Designing a minibinder for a Halomonadaceae DUF3617 protein

How can a small helical protein cover a greasy surface while accommodating the acidic side chains around it? That is the problem at this site on a DUF3617 domain-containing protein from Halomonadaceae, where hydrophobic residues lie among aspartates and glutamates on strands, loops and a helix. Every structure and binding outcome here comes from computation, not measurement.

The target sequence is MLRKSLIATLLVTASLPAWAFELKPGLWEQTIESNALGGETPQEMTDQQCITEEEAKDPEAAFRSDFSEAGFTDIEFTQSGNTVHASASNSYGDQDVEINITITQHSEEHTTSKTELISSETITTTQENRWIAGDC

The starting 64-residue minibinder is MEEEKREAYYRAFEEAKRELREFKEEGGDDEEVAEEVLRLAIEFFAAFGVDGLIYFLKYMRKLQ

Computed backbone of the complex, before any changes:
Amino acid sequence: MLRKSLIATLLVTASLPAWAFELKPGLWEQTIESNALGGETPQEMTDQQCITEEEAKDPEAAFRSDFSEAGFTDIEFTQSGNTVHASASNSYGDQDVEINITITQHSEEHTTSKTELISSETITTTQENRWIAGDC
Amino acid sequence: MEEEKREAYYRAFEEAKRELREFKEEGGDDEEVAEEVLRLAIEFFAAFGVDGLIYFLKYMRKLQ
Repeated sequence: MLRKSLIATLLVTASLPAWAFELKPGLWEQTIESNALGGETPQEMTDQQCITEEEAKDPEAAFRSDFSEAGFTDIEFTQSGNTVHASASNSYGDQDVEINITITQHSEEHTTSKTELISSETITTTQENRWIAGDC
Repeated sequence: MEEEKREAYYRAFEEAKRELREFKEEGGDDEEVAEEVLRLAIEFFAAFGVDGLIYFLKYMRKLQ
């Protein structure tokens, strides 16, 4: 009476576009470019950052914690497919500040991002992040 | 190369700490200090990206 094809169809339609945004834990190399200061700053900077297993397992929690500890509020984090959109706000004196981040995952070892820091002016950085080692 | 950039980052951070301490000791009020923190945060963001910005701001809150 009940058909297994109906169950299989429901499982297929339950496959939503919101994919897991998963990163390998370990040592990551970041290449950072700023294009808002017209060449007054270094055009490219490379740095290294450690991503822990806890941070890799729950990047949203890590984001919210870091930004909250830095004094940001109105923290948003939305994942859609291989892309994360994140934002937060703060105030310094009578100056309102907003930060908008778009992160695209190309693989679990490679992401790119664009960050806009909006105050009386807008500063934009772009970043390429690559996994280089399992241990920090 | 990378060592030189890492040293520039640490020098910028130590200079920022010194500037804020001196600014406050010279009688800067709370709003003037907040504006200086924002100015430095923007410089860190432009130079070191979002991680530099967050690192700087976390440190500034610990100085309270």

Binder helix 2 lies along the target's strands, with F45 against target T115, L117, I123 and T125. Helix 3 sets I54 and L57 against the target's A70 and F72. Each trial mutates the binder and is compared with the parent sequence, the best design so far.

What happens with K to V at position 5 and L to F at position 57?

Result: A predicted gain. In helix 1, V5 touches target D47 where lysine touched M45. In helix 3, the larger F57 keeps the target's A70 and F72 and trades Y92 for N90 and V97. Either mutation could be responsible, and both enter the parent sequence.

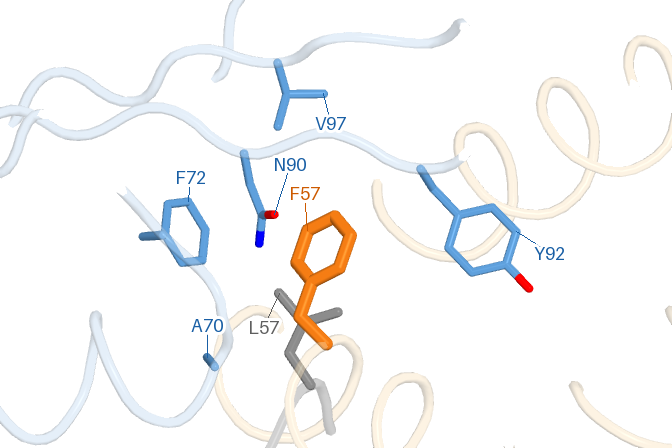
L to F at position 57 near target A70, F72, N90, Y92 and V97, with the old side chain gray, the new one orange and target residues blue. Only one of the repeated predictions is pictured each time, with dashes for its possible hydrogen bonds; only those that persist from model to model count as bonds in the text.

What about F to H at position 45 and K to M at position 58?

Result: Predicted affinity drops sharply. H45 hydrogen-bonds to target T125 but loses L117, I123 and T124, so a polar ring may suit this greasy patch poorly. M58 still touches target E69 but cannot form lysine's salt bridge. Neither mutation is kept.

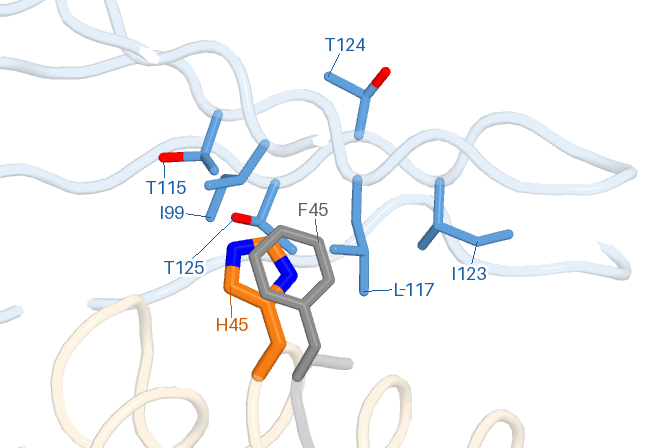
F to H at position 45, with target T115, L117, I123 and T125.

How does the binder respond to A to G at position 34 and F to Y at position 48?

Result: It is predicted to bind much worse. Alanine rested against target Y92, which glycine only grazes, and glycine also tends to destabilize helices. Y48 meets target M45 as phenylalanine did. The parent sequence stands.

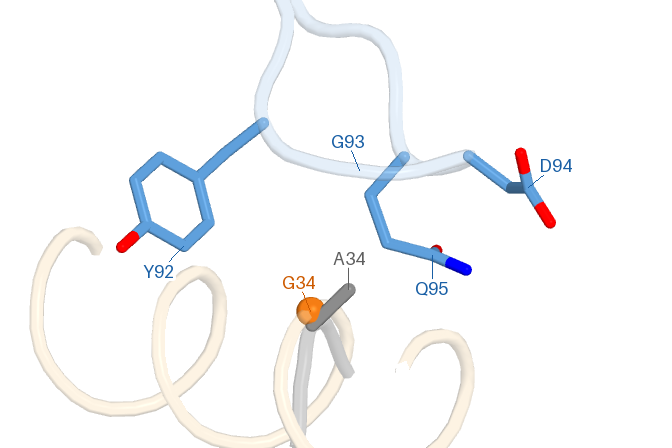
A to G at position 34, beside target Y92 and Q95.

What follows from E to T at position 2, L to F at position 38 and I to K at position 42?

Result: The variant comes out ahead in the prediction. Where glutamate hardly touched the target, T2 makes a backbone hydrogen bond to D47, and binder M1 now pairs with the backbone of target Q48. F38 extends leucine's contact with target Q95 and V97 to N90, S91, Y92 and D96. K42 keeps target I123 and adds a hydrogen bond to S119. All three are carried forward, with the credit undivided.

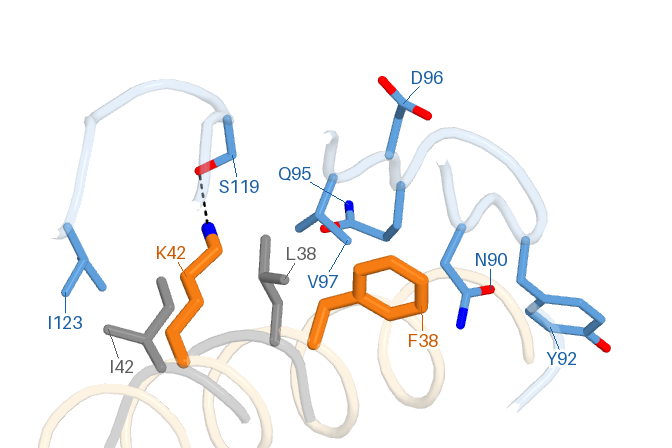
L to F at position 38 and I to K at position 42, with target Y92, V97, S119 and I123.

Suppose we make E to L at position 35 and F to L at position 48?

Result: A large predicted loss. L35 still touches target Q95 and L48 still touches target M45, so the contacts offer no clear explanation. Both are discarded.

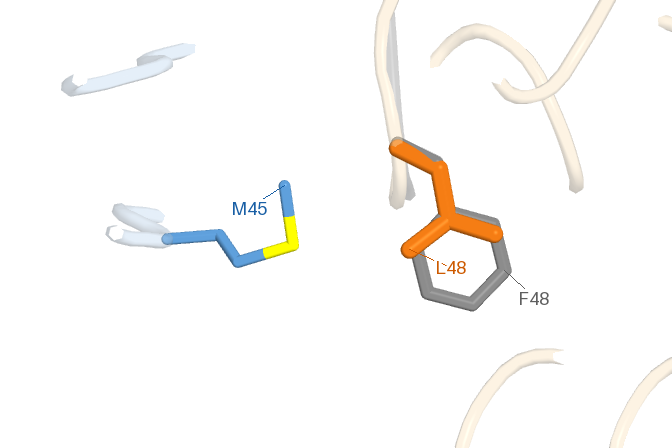
F to L at position 48, next to target M45.

What comes of M to L at position 1, V to Y at position 50 and K to M at position 58?

Result: This design falls far behind in the prediction. L1 preserves the backbone pairing, while M58 again gives up the salt bridge to target E69. Y50 keeps the target's F67 and I101 but loses I99 and T115, perhaps because the ring is too bulky for valine's place. None is retained.

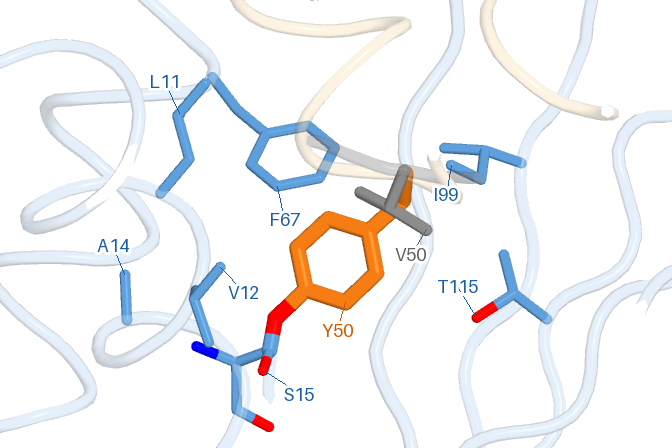
V to Y at position 50, with target F67, I99 and T115.

How do M to V at position 1, T to H at position 2 and F to Y at position 48 fare?

Result: Predicted affinity decreases. The binder's N-terminus loses its backbone hydrogen bonds to target D47 and Q48, a plausible cause. Y48 stays against target M45. The parent sequence is unchanged.

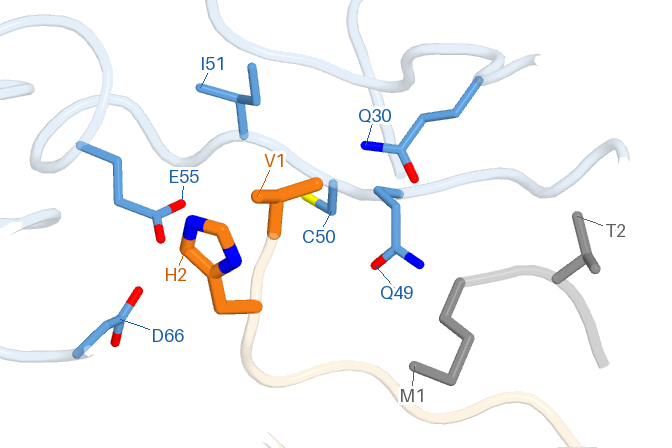
M to V at position 1 and T to H at position 2, with the old binder overlaid on the new pose near target Q49, C50 and E55.

And M to L at position 1, V to M at position 5 and A to P at position 46?

Result: Much weaker binding is predicted. The pose shifts: L1 moves to target Q43, E44 and M45, and M5 loses steady contact. Alanine 46 made a backbone hydrogen bond to target S34, whereas P46 lies against A36, L37 and I123. Proline lacks an amide hydrogen and may distort helix 2. All three are dropped.

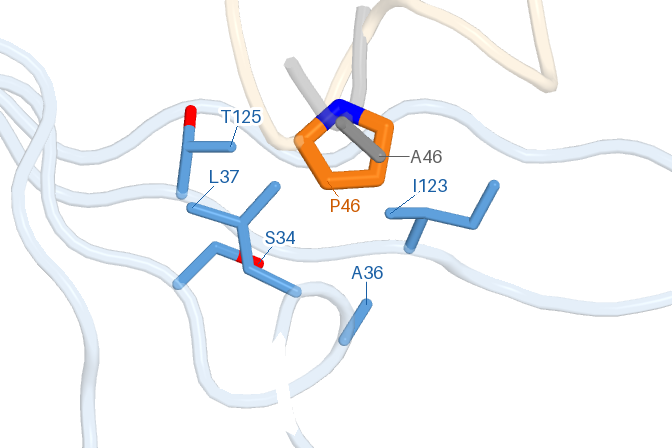
A to P at position 46, with target S34, A36, L37 and I123.

What is the effect of F to L at position 38, F to L at position 57 and R to K at position 61?

Result: The prediction is essentially unchanged. L38 covers less of the target but holds Y92, Q95 and V97. L57 exchanges target N90 for Y92, and K61 touches target A70 instead of G71. Neither aromatic ring appears indispensable. The parent sequence stays.

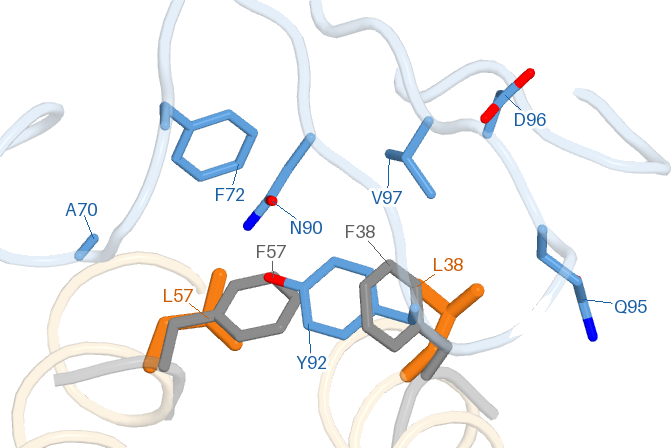
F to L at positions 38 and 57, with target A70, F72, Y92 and V97.

Where do E to R at position 31, F to L at position 48 and L to I at position 53 lead?

Result: To a steep predicted loss, even though R31 turns a like-charge encounter with target D94 into a salt bridge. I53 retains target F72 and L117, and L48 retains M45. The contacts leave the cause unclear, though both variants with L48 fare badly. Nothing is kept.

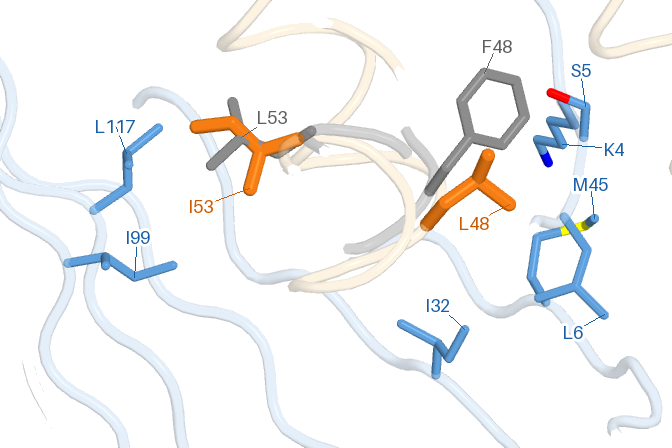
L to I at position 53 and F to L at position 48, with target I32, M45, I99 and L117.

What do F to Y at position 38 and K to E at position 58 do?

Result: Predicted affinity holds about level. Y38 adds hydrogen bonds to target N90 and the backbone from N90 to Y92, while E58 replaces a salt bridge with a like charge near target E69. These effects may cancel, or the bridge may matter little, so its removal need not explain the earlier M58 outcomes. The parent sequence remains.

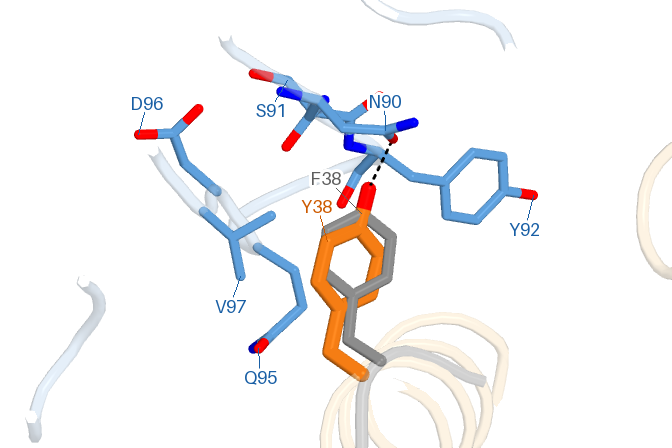
F to Y at position 38, with target N90, S91, Y92 and V97.

What if we combine F to W at position 38, F to K at position 45 and R to Y at position 61?

Result: The variant is predicted to bind far worse. No reliable pose emerges, so the new contacts are unknown. Lysine in the hydrophobic patch around target L117 is a chemical suspect, but the bulkier W38 and Y61 cannot be excluded. All are set aside.

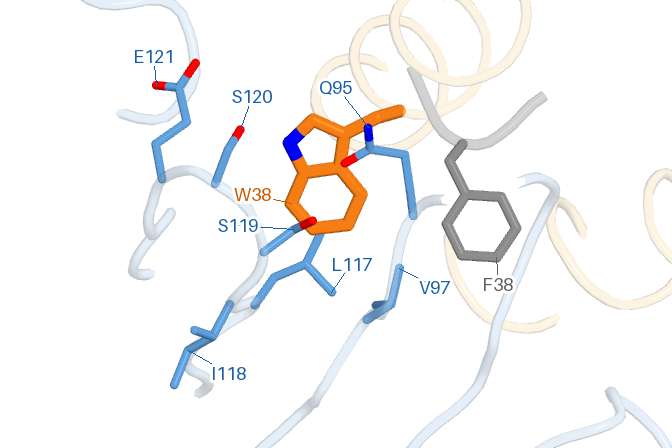
F to W at position 38, with target Q95, V97, L117 and S119.

How does the design do with V to K at position 5 and F to M at position 45?

Result: It comes out behind in the prediction. K5 forms a salt bridge with target D47, but the N-terminal backbone hydrogen bonds disappear. M45 in the binder keeps most of phenylalanine's partners, losing target T124, and a flexible chain may fill the patch less well than a ring. Neither is adopted.

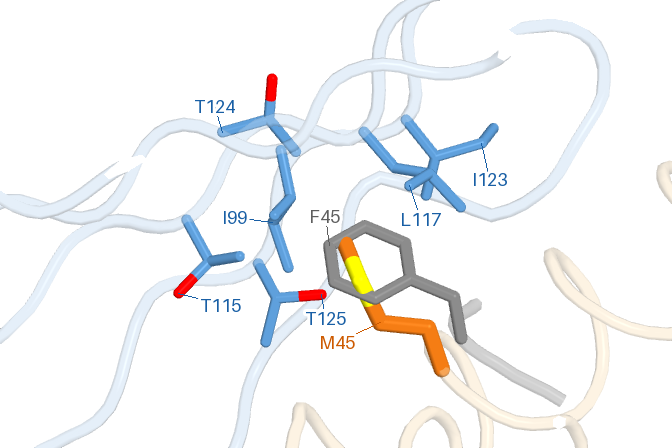
F to M at position 45, with target T115, L117, I123 and T125.

What about A to M at position 12, D to N at position 51 and F to L at position 57?

Result: Predicted affinity increases. Neutral N51 hydrogen-bonds to target Q49, which aspartate only brushed. L57 again trades target N90 for Y92, and position 12 has no lasting target contact before or after. N51 is a plausible contributor, but is not tested alone. All three join the parent sequence.

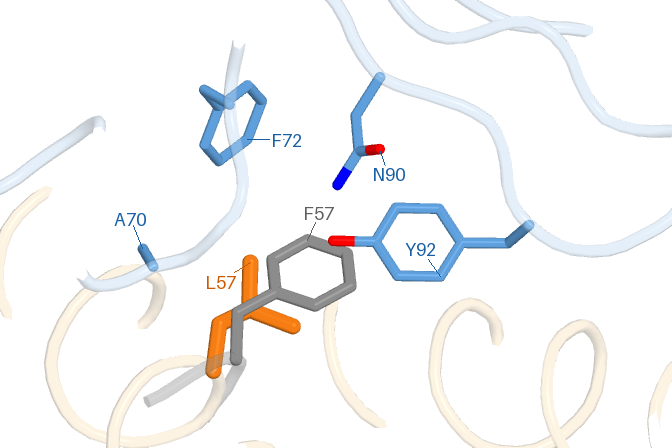
F to L at position 57, with target A70, F72, N90 and Y92.

What happens with V to R at position 5, Y to F at position 9 and R to E at position 39?

Result: The prediction shows little difference. R5 keeps target D47 but loses M45. Positions 9 and 39 stay clear of the target, which may explain their tolerance. The parent sequence is retained.

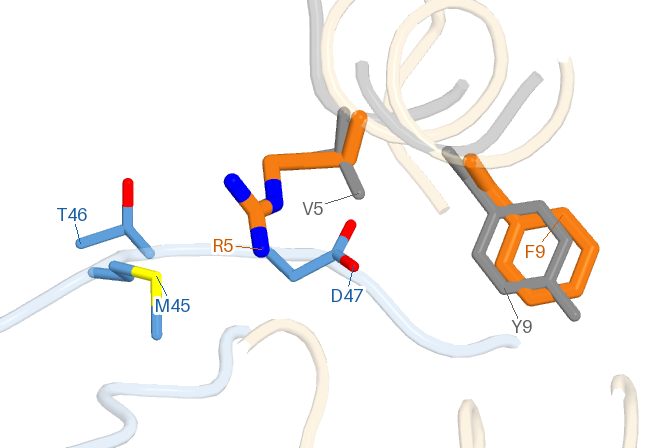
V to R at position 5 and Y to F at position 9, with target M45, T46 and D47.

How about E to D at position 31, V to P at position 50 and G to A at position 52?

Result: A predicted loss. D31 remains by target G93 and D94, P50 still touches target T115, and A52, like glycine, has no steady target partner. The contacts do not account for the decline, and none is kept.

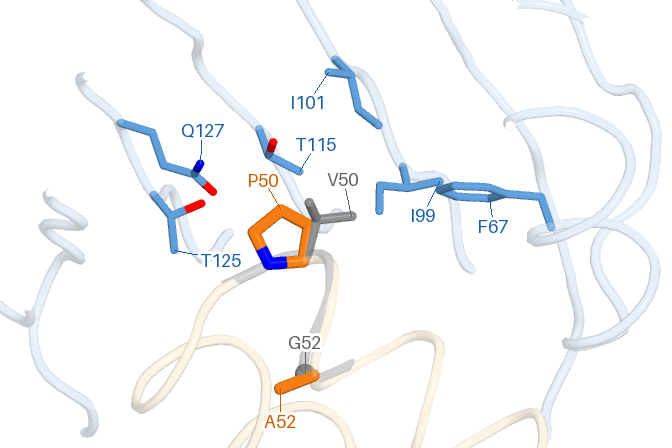
V to P at position 50 and G to A at position 52, with target F67, I99 and T115.

And E to D at position 31, F to M at position 38 and G to N at position 49?

Result: The binder is predicted to bind worse. D31 loses target G93, and M38 keeps target Y92 and V97 but exchanges L117 and S119 for Q95. In the binder's loop, N49 adds hydrogen bonds to target T125 and Q127, yet may strain a turn suited to glycine. These mutations are discarded.

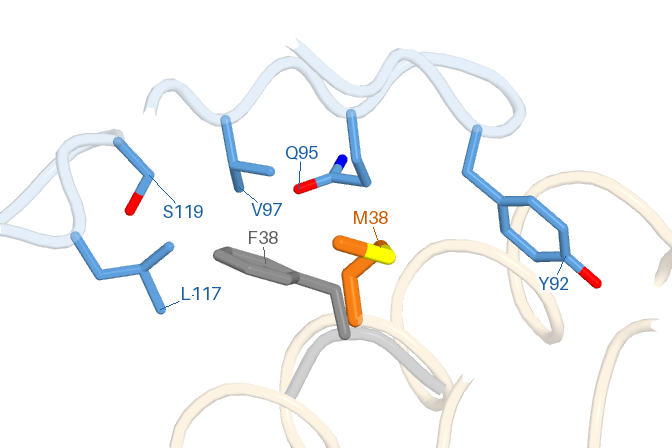
F to M at position 38, with target Y92, Q95, V97, L117 and S119.

The best design overall carries T2, V5, M12, F38, K42 and N51, with position 57 back at leucine. It is predicted to bind far better than the start, through a confidently modelled interface.

Its sequence is MTEEVREAYYRMFEEAKRELREFKEEGGDDEEVAEEVFRLAKEFFAAFGVNGLIYFLKYMRKLQ

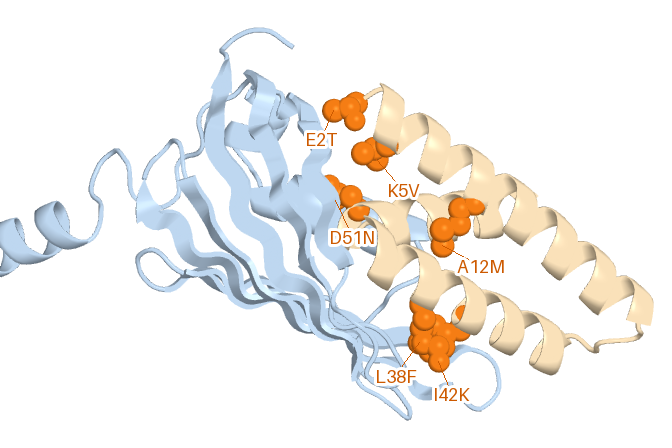
The final complex, with the target pale blue, the binder pale orange and side chains that differ from the start as orange spheres.

What does this target want from a binder? With mutations tested only in groups, the lessons are inferences. The predictions favor a hydrophobic center: binder F45 against target L117 and I123, F48 against target M45, small A34 against target Y92, and V50 against target T115. Binder I54 and either L or F at 57 cover target A70 and F72. Position 38 accepts F, Y or L beside target Y92 and V97.

At the rim, they favor hydrogen-bonding and polar groups: the backbone of binder M1 and T2 along target D47 and Q48, N51 by target Q49, and K42 near target S119 and E121. They lean against replacing F45 or F48, glycine at 34, proline at 46 or 50, tyrosine at 50, methionine at 58 and aspartate at 31. A new salt bridge or hydrogen bond is no guarantee of a predicted gain.